# Reading the interface between a minibinder and a bacterial DUF2203 protein

An arginine projects from one helix of the target, a bacterial DUF2203 domain-containing protein, offering a binder both a charged tip and a long nonpolar stem.

Target sequence: MTGERVYSVDEANAMLPDLRERLTLIRDARRVVIATSTLVKDRVAADGGGVAGEPAYFEAVRTLRAELEHLAEIDVVLRDPESGLLDFLGEVEGRRVWLCWRLGEEHVGHFHELDSGFAARKPL

Starting minibinder, 93 residues: MEEIIKRLEEFIEESDPDKRKFLELVLRVIKEDERLRKYVEKNKEDIIFVFFKNPKYLDSFLRLGKVLSKDGPESVIYPFFAMVIEEAKLLRQ

Backbone model:
């Protein structure tokens, strides 16, 4: 039993302008971390413990941490960081479901059962 | 080094499956990678301070690890320790 927040469709839709910006930050920061991780690994290994100046890498990691913490604080589940797929806990006809939205969609317009995923989603 | 390994093993026993899987990967890489071990040993006081005395930072880094893990363990393990050490320096100022 958790005290997880339950969202209405209207509440979820109201958050989308902010979430679009955050998902873009997450996607871009994740790409930077992946692209530069081998260089950081090589510098850690070569320096024997020094963290060489890769400020883009560390800024990207800091951004990812902050944005992922924010999503966790508001109980929004990030399912796929590359496509920007989010689930919000909601309710349809008295039954708990995942309200489902992906970056690029204008509004929250789909849901799926708690034990299923994006592929099984249905229109609201 | 032995203290960090022991504490990691304790966390593994106490952790849910997702946390355990990541911590077991961290432990394996530390045991197999001499250069990482030297880095961790050089900074062990900072790692112990943040990682083992501040469990909310563990949760933050595990969320990061989950997002990155599909792209390989090096994307996760080295950022994990590098950022823990940097966080410790900021917290001690």
């Amino acid at each position: 039993m958790t005290g997880e927040r339950v969202y209405s469709v209207d509440e979820a839709n109201a958050m989308l302008p902010d979430l679009r910006e955050r998902l873009t930050l997450i996607r871009d920061a994740r790409r930077v971390v992946i692209a530069t991780s081998t260089l950081v690994k090589d510098r850690v290994a070569a320096d024997g413990g020094g963290v060489a100046g890769e400020p883009a890498y560390f800024e990207a990691v800091r951004t990812l941490r902050a944005e992922l913490e924010h999503l966790a604080e508001i109980d929004v589940v990030l399912r796929d960081p590359e496509s920007g797929l989010l689930d919000f806990l909601g309710e349809v006809e008295g039954r708990r479901v995942w309200l489902c939205w992906r970056l690029g969609e204008e509004h929250v317009g789909h849901f799926h059962e708690l034990d299923s995923g994006f592929a099984a989603r249905k229109p609201l | 080094m032995e203290e960090i390994i022991k504490r990691l093993e304790e966390f593994i026993e106490e952790s849910d499956p997702d946390k355990r899987k990541f911590l077991e990967l961290v432990l394996r890489v530390i045991k197999e990678d001499e250069r990482l071990r030297k880095y961790v040993e050089k900074n062990k006081e900072d790692i112990i301070f943040v990682f083992f005395k501040n469990p909310k930072y563990l949760d933050s880094f595990l969320r990061l690890g989950k997002v990155l893990s599909k792209d390989g363990p090096e994307s996760v393990i080295y950022p994990f320790f590098a950022m823990v050490i940097e966080e410790a320096k900021l917290l001690r100022q």

That arginine, Arg65, meets the binder's Ser60, Phe61 and Glu87. Binder helices 4 and 5 supply most of the starting interface, with helix 3 alongside. Every structure and effect on binding here comes from computation rather than experiment. Each step edits the incumbent, the best design so far.

## N43L + L64R

Does N43L + L64R help or hurt? It hurts predicted binding badly, and the start remains the incumbent. The variant has no reliable bound arrangement. Binder Asn43 on helix 3 has no lasting target contact to lose, whereas binder Leu64 on helix 4 rests against the target's own Leu64. Burying a charge there is the likelier problem.

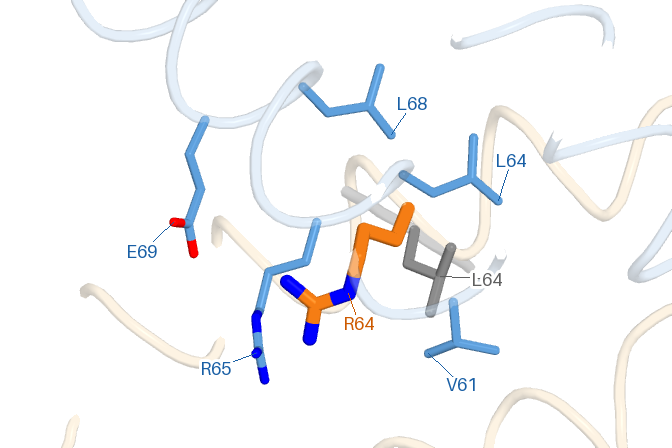
L64R, with the old side chain gray, the new one orange, and target residues including Leu64, Arg65 and Leu68 blue. In every panel, a dashed line is a polar contact in that particular model; the text counts only contacts that most of the models share.

## Y57L + L64V

Up, down or flat: where does binding go after Y57L + L64V? Far up, by prediction, and this becomes the incumbent. On helix 4, binder Val64 keeps target Leu64 and adds Arg65, which binder Leu57 only grazes, as the tyrosine did. Target Arg30 trades its salt bridge with binder Asp71 for a backbone hydrogen bond with Lys70. Smaller side chains may let the helix settle better, though neither edit can claim the credit alone.

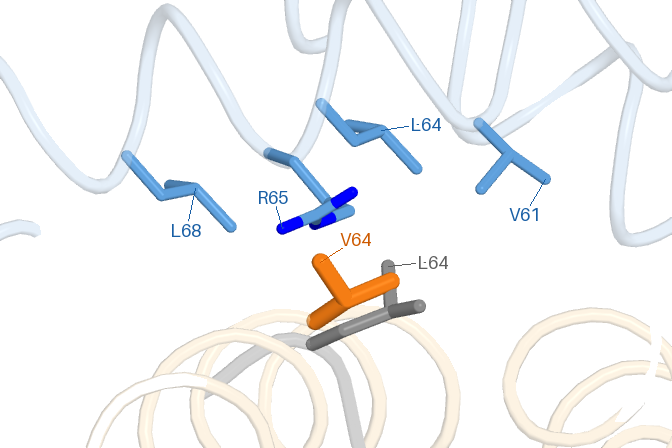
L64V beside target Val61, Leu64, Arg65 and Leu68.

## V64I + P79M

Should V64I + P79M bind worse than the incumbent? No, it is expected to bind about equally, and the incumbent stays. Binder Ile64 keeps valine's partners. On helix 5, Met79 adds target Thr36 but loses proline's backbone hydrogen bond to target Tyr57, so gains and losses may cancel.

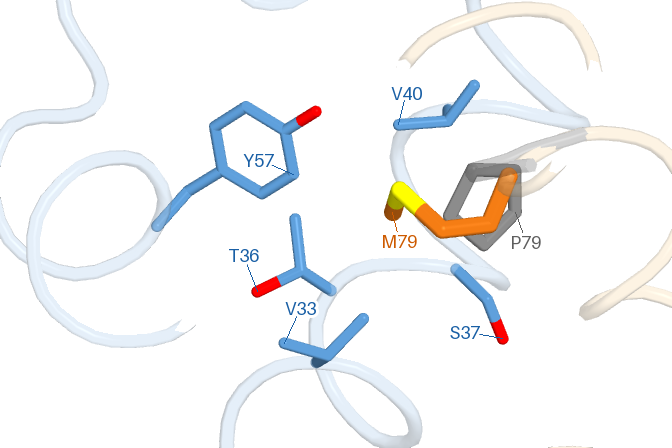
P79M among target Val33, Thr36, Ser37, Val40 and Tyr57.

## R63G + L68M

Would R63G + L68M be preferred for engaging the target? No, the incumbent is predicted to bind far better. Glycine gives up binder Arg63's packing against target Leu68 and Ala72, and may loosen helix 4. Binder Met68 retains target Val33 but lets go of Arg30.

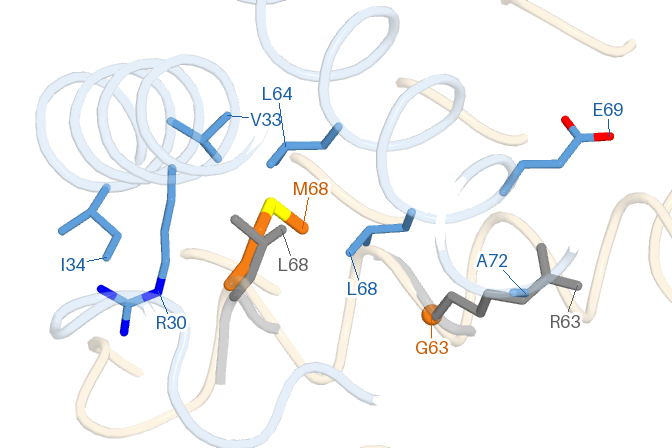
R63G and L68M with target Arg30, Val33, Leu68 and Ala72.

## R63H + A82W

Is R63H + A82W worth synthesizing for tighter binding? No, its modelled binding is weaker. On helix 5, Trp82 reaches target Val51, Tyr57, Phe58 and Val61, where alanine made little contact. Binder His63, however, loses target Ala72 and only skims Leu68. Either that loss outweighs the new packing, or the tryptophan itself fits poorly.

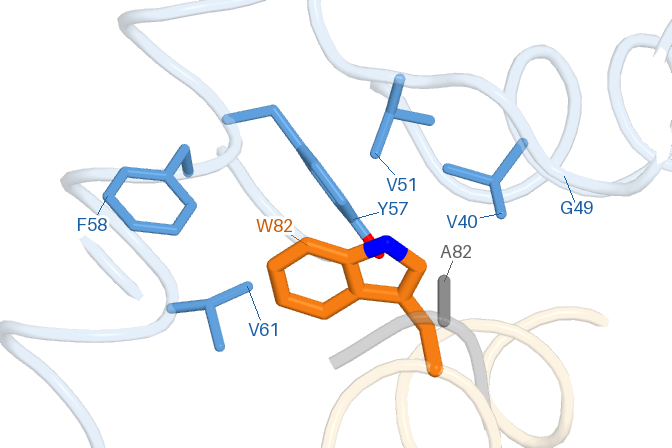
A82W facing target Val51, Tyr57, Phe58 and Val61.

## R35N + V64I

How does R35N + V64I rate as a modification? Most likely beneficial: predicted binding improves, and both edits are kept. On helix 3, Asn35 gives up target Ala45 but removes a positive charge near target Lys41. Binder Ile64 adds a little bulk against the same target Leu64 and Arg65. Less repulsion, a snugger fit or both could explain the gain.

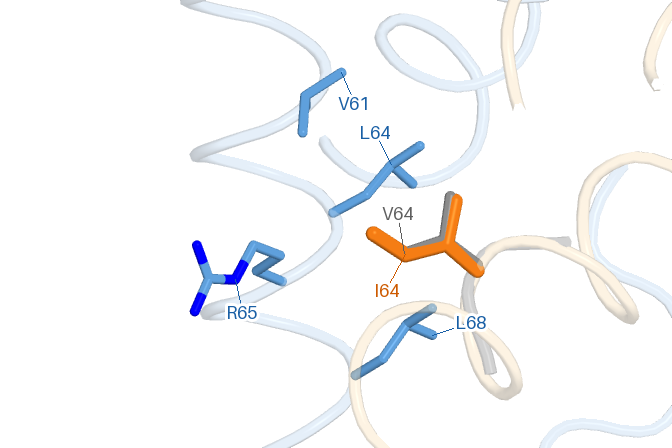
V64I next to target Val61, Leu64, Arg65 and Leu68.

## L57Y + M83Y

Does L57Y + M83Y help or hurt? It hurts greatly in the prediction and is dropped. The restored binder Tyr57 leans on target Arg65. On helix 5, Tyr83 keeps target Val61, adds Phe58 and Arg62, and hydrogen-bonds to Arg65, but loses methionine's backbone bond to target Tyr57. The rings may crowd this region despite their added contacts.

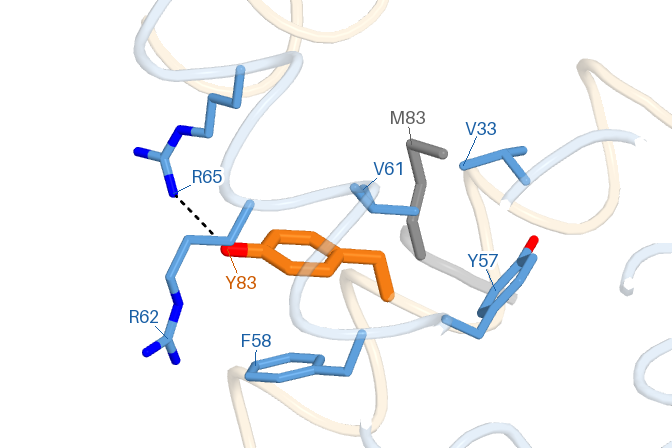
M83Y with target Tyr57, Phe58, Val61, Arg62 and Arg65.

## I64M + E87D

Is binding up, down or flat after I64M + E87D? Down, as computed, so the incumbent holds. Binder Met64 adds target Val61, and Asp87 on helix 5 preserves the salt bridge to target Arg65. Elsewhere, binder Met83 loses its backbone bond to target Tyr57. A shorter acid or a floppier hydrophobic side chain may strain the fit.

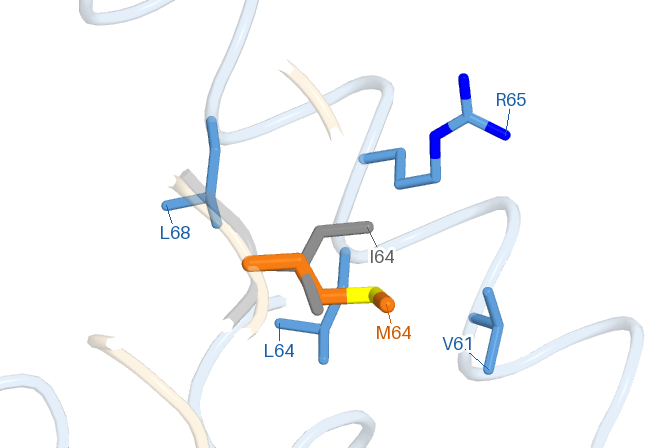
I64M against target Val61, Leu64, Arg65 and Leu68.

## V67D + L68W

Should we expect V67D + L68W to bind worse than the incumbent? Yes, far worse by prediction. At the end of helix 4, Asp67 forfeits valine's backbone bond to target Arg30 and its packing with target Leu68 and Pro81. Binder Trp68 leaves target Val33 and reaches Ile26, Leu64 and Pro81. The binder shifts, plausibly displaced by the added charge and bulk.

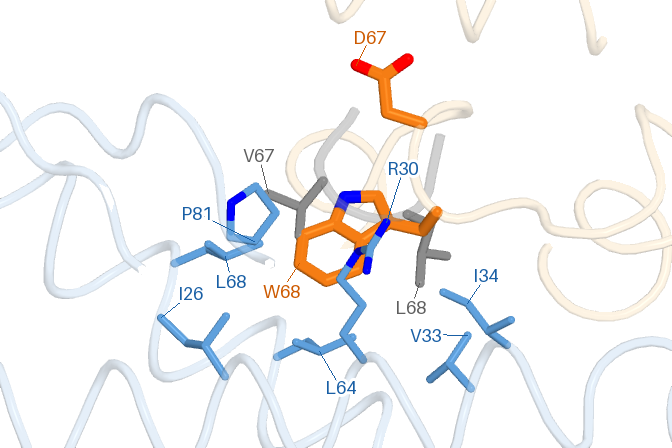
V67D and L68W near target Ile26, Arg30, Leu64 and Pro81.

## R63K + L68A

Would R63K + L68A be preferred over the incumbent? No, the incumbent has better modelled binding. Binder Lys63 forms a salt bridge with target Glu69 but abandons target Leu68 and Ala72. Binder Ala68 scarcely reaches target Arg30 and Val33. The new charge pair apparently cannot repay the lost packing.

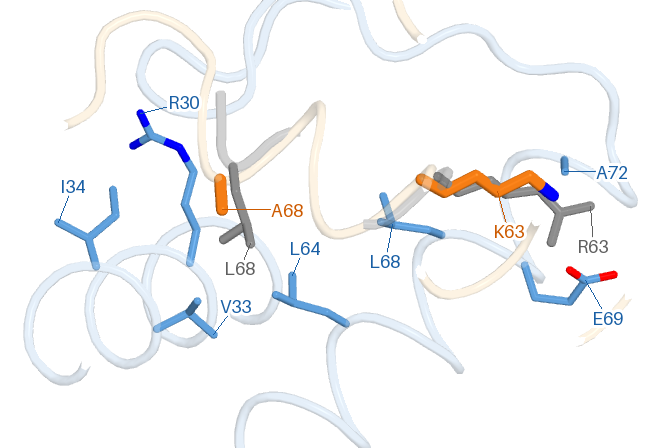
R63K and L68A with target Arg30, Val33, Leu68, Glu69 and Ala72.

## F11L + K66V

Is F11L + K66V worth making if the goal is tighter binding? Likely yes: predicted binding improves, and it becomes the incumbent. Neither binder position, 11 on helix 1 or 66 on helix 4, steadily touches the target before or after. Binder Lys70, however, gains hydrogen bonds to the backbone of target Leu78 and Arg79. The effect seems indirect, and the contacts do not show how it arises.

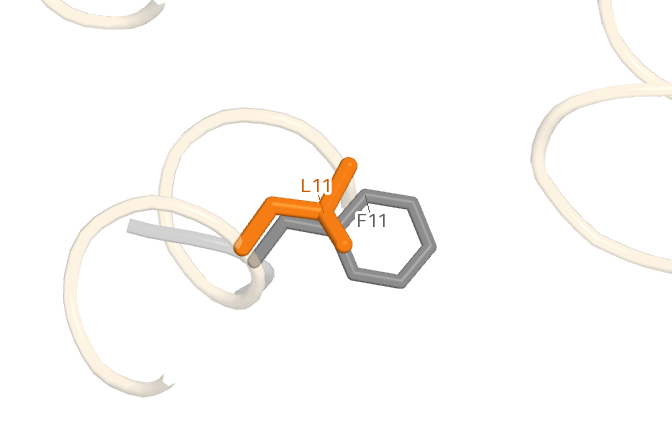
F11L, with no target residue near enough to be drawn.

## K42L + L68I

How should K42L + L68I be rated? Most likely neutral for predicted binding, so neither edit is kept. Binder position 42 on helix 3 only brushes the target loop at Gly48 with either side chain. Binder Ile68 holds target Val33 but loses Arg30, perhaps offset by binder Val76 meeting target Ile34.

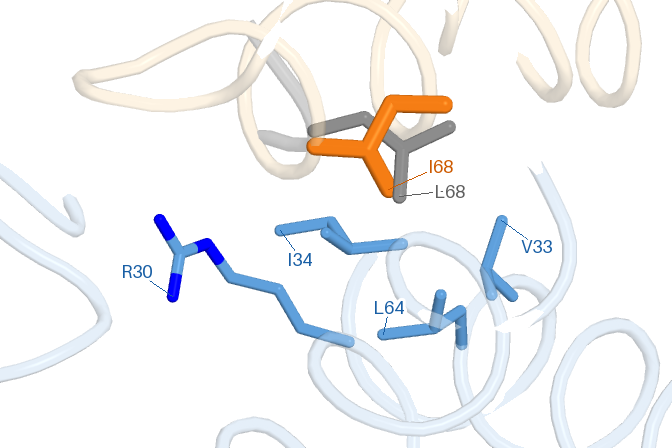
L68I beside target Arg30, Val33, Ile34 and Leu64.

## F61D + P73L

Does F61D + P73L help or hurt? It severely hurts computed binding and is discarded, with no dependable bound structure to inspect. In the incumbent, Phe61 on helix 4 lies along target Arg65, and loop residue Pro73 touches target Ile34. Aspartate could in principle pair with arginine, but the lost aromatic surface or loop rigidity probably matters more.

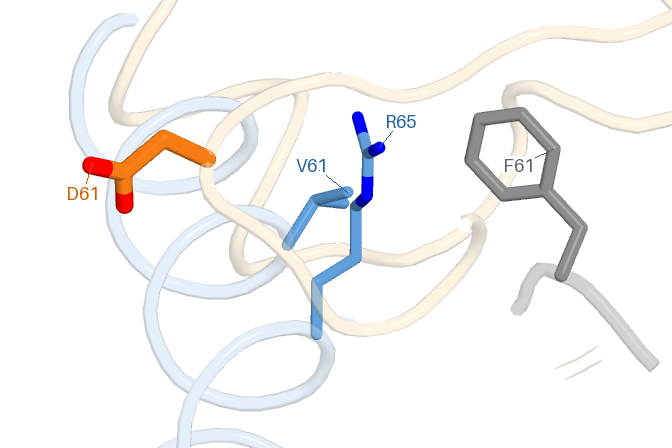
F61D laid onto the incumbent's pose, near target Val61 and Arg65.

## D71W + P79M

Up, down or flat: what follows D71W + P79M? Predicted binding goes down, and the incumbent stays. Trp71 removes a binder loop charge near target Asp80 but makes only glancing contact. Binder Met79 again adds target Thr36, while both it and Met83 lose their backbone bonds to target Tyr57, a plausible cost.

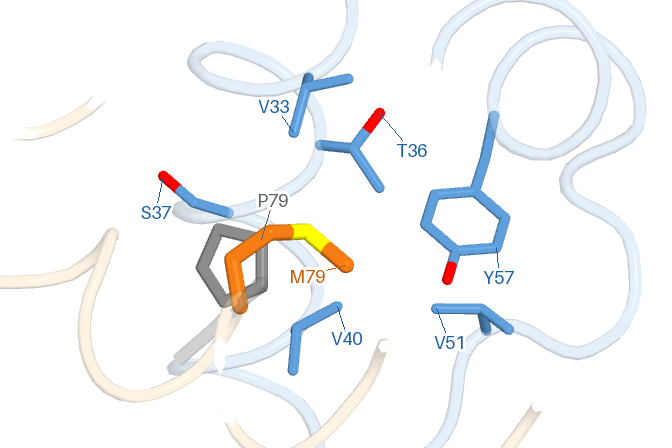
P79M with target Val33, Thr36, Ser37, Val40 and Tyr57.

## R63Q + Y78I

In choosing what to keep, should we expect R63Q + Y78I to bind worse? Yes, it is predicted to fall far below the incumbent. Binder Gln63 hardly reaches target Leu68 and Ala72. On helix 5, Ile78 retains tyrosine's partners, target Val40, Lys41 and Val44, though a short, branched side chain may cover them less well than a ring.

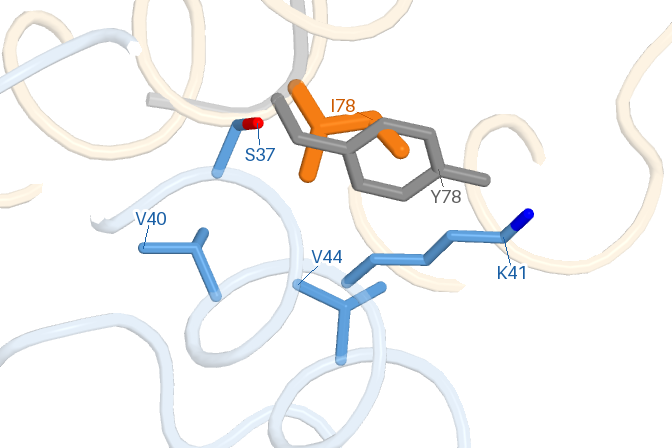
Y78I facing target Ser37, Val40, Lys41 and Val44.

## L57G + E86D

Would L57G + E86D be the better choice for engaging the target? No, the incumbent's computed binding is far stronger. On helix 5, Asp86 falls short of glutamate's packing with target Val51 and Phe58. Binder Gly57 loses only a faint contact with target Arg65, but may destabilize helix 4. The binder shifts, and its Lys70 loses hydrogen bonds to target Arg30 and Leu78.

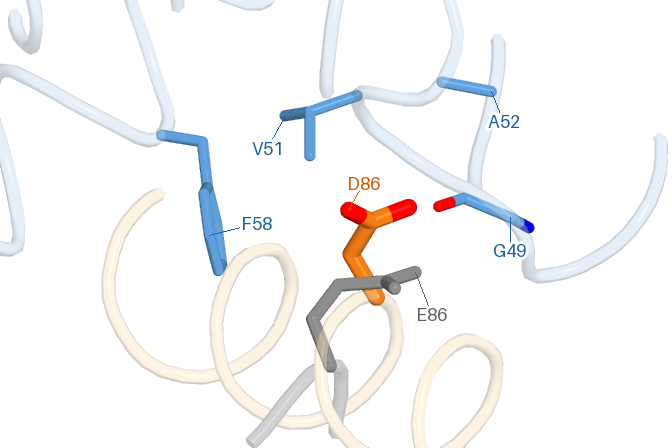
E86D near target Gly49, Val51, Ala52 and Phe58.

## V67Q + E86Q

Is V67Q + E86Q worth synthesizing for a tighter complex? Probably not: predicted binding looks unchanged, and the incumbent remains. Binder Gln67 keeps the backbone bond to target Arg30 and contact with Leu68 and Pro81, adding a hydrogen bond to the target's Leu78 backbone. Binder Gln86 keeps target Phe58 but loses Val51, possibly balancing that gain.

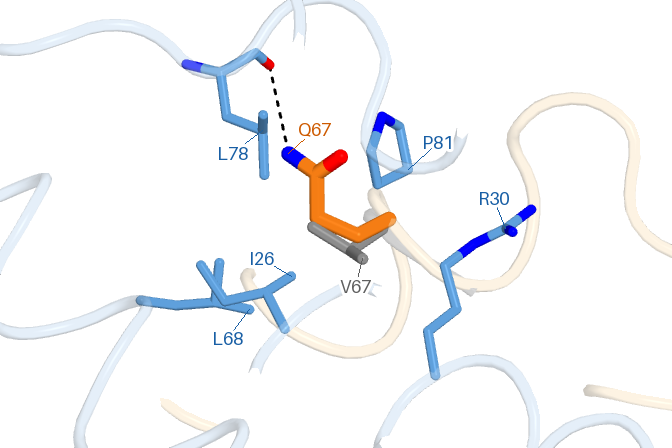
V67Q among target Ile26, Arg30, Leu68, Leu78 and Pro81.

## R63Q + P79M

What rating does R63Q + P79M earn? Most likely harmful: modelled binding weakens, and the pair is dropped. Binder Gln63 again loses arginine's packing, and Met79 again gains target Thr36 while losing the bond to target Tyr57. Since R63Q + Y78I falls further from the same incumbent, Y78I appears costlier than P79M in this background.

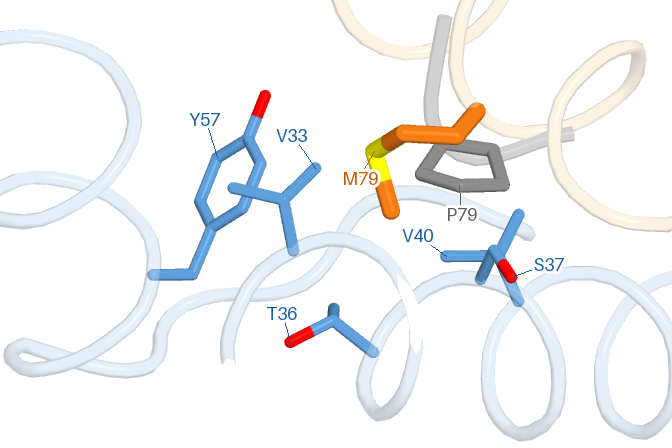
P79M beside target Val33, Thr36, Ser37, Val40 and Tyr57.

## L68D + V76Q

Does L68D + V76Q help or hurt? It hurts predicted binding by a wide margin, so the incumbent stands. On helix 5, Gln76 improves on valine's faint contacts, meeting target Ile34 and hydrogen-bonding to Ser37. Binder Asp68, though, largely withdraws from target Arg30 and Val33, and binder Lys70 loses its bonds to target Arg30 and Leu78. A charge on this nonpolar patch is the likely liability.

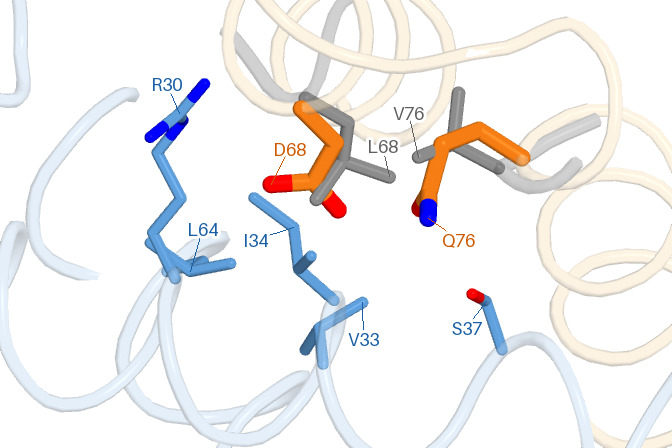
L68D and V76Q with target Arg30, Val33, Ile34 and Ser37.

## What this target wants from a binder

The best design of the series is the incumbent after F11L + K66V. Relative to the start it carries F11L + R35N + Y57L + L64I + K66V, and it is predicted to bind far better, with a confidently modelled interface.

Final sequence: MEEIIKRLEELIEESDPDKRKFLELVLRVIKEDENLRKYVEKNKEDIIFVFFKNPKLLDSFLRIGVVLSKDGPESVIYPFFAMVIEEAKLLRQ

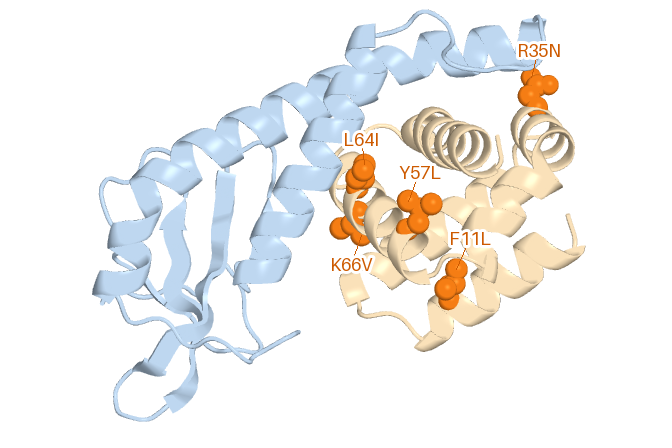
The whole final complex, with the target pale blue, the binder pale orange and side chains that differ from the start as orange spheres.

Because the edits come in pairs, preferences at single positions are inferences. On binder helix 4, the predictions favor compact hydrophobic side chains: isoleucine or valine at 64 against target Leu64 and Arg65, leucine or isoleucine at 68 against target Val33, and leucine at 57. Binder position 63 favors arginine, apparently for its reach across target Leu68 and Ala72, while 67 accepts valine or glutamine. In the following loop, binder Lys70 ties target Arg30 to the strand at Leu78 and Arg79.

On binder helix 5, the predictions favor Tyr78 over target Val40, Lys41 and Val44, along with Pro79 and Met83, whose backbones bond to target Tyr57. Binder position 86 suits glutamate or glutamine, long enough to reach target Phe58. Binder Ser60, Phe61 and Glu87 remain around target Arg65, and a neutral residue at 35 suits the neighborhood of target Lys41.

The predictions disfavor variants with charge at binder positions 61, 64, 67 or 68, glycine in helix 4, shortened acids at 86 or 87, or large rings at 68, 82 or 83. They tend to favor keeping close packing and backbone hydrogen bonds over simply touching more of the target.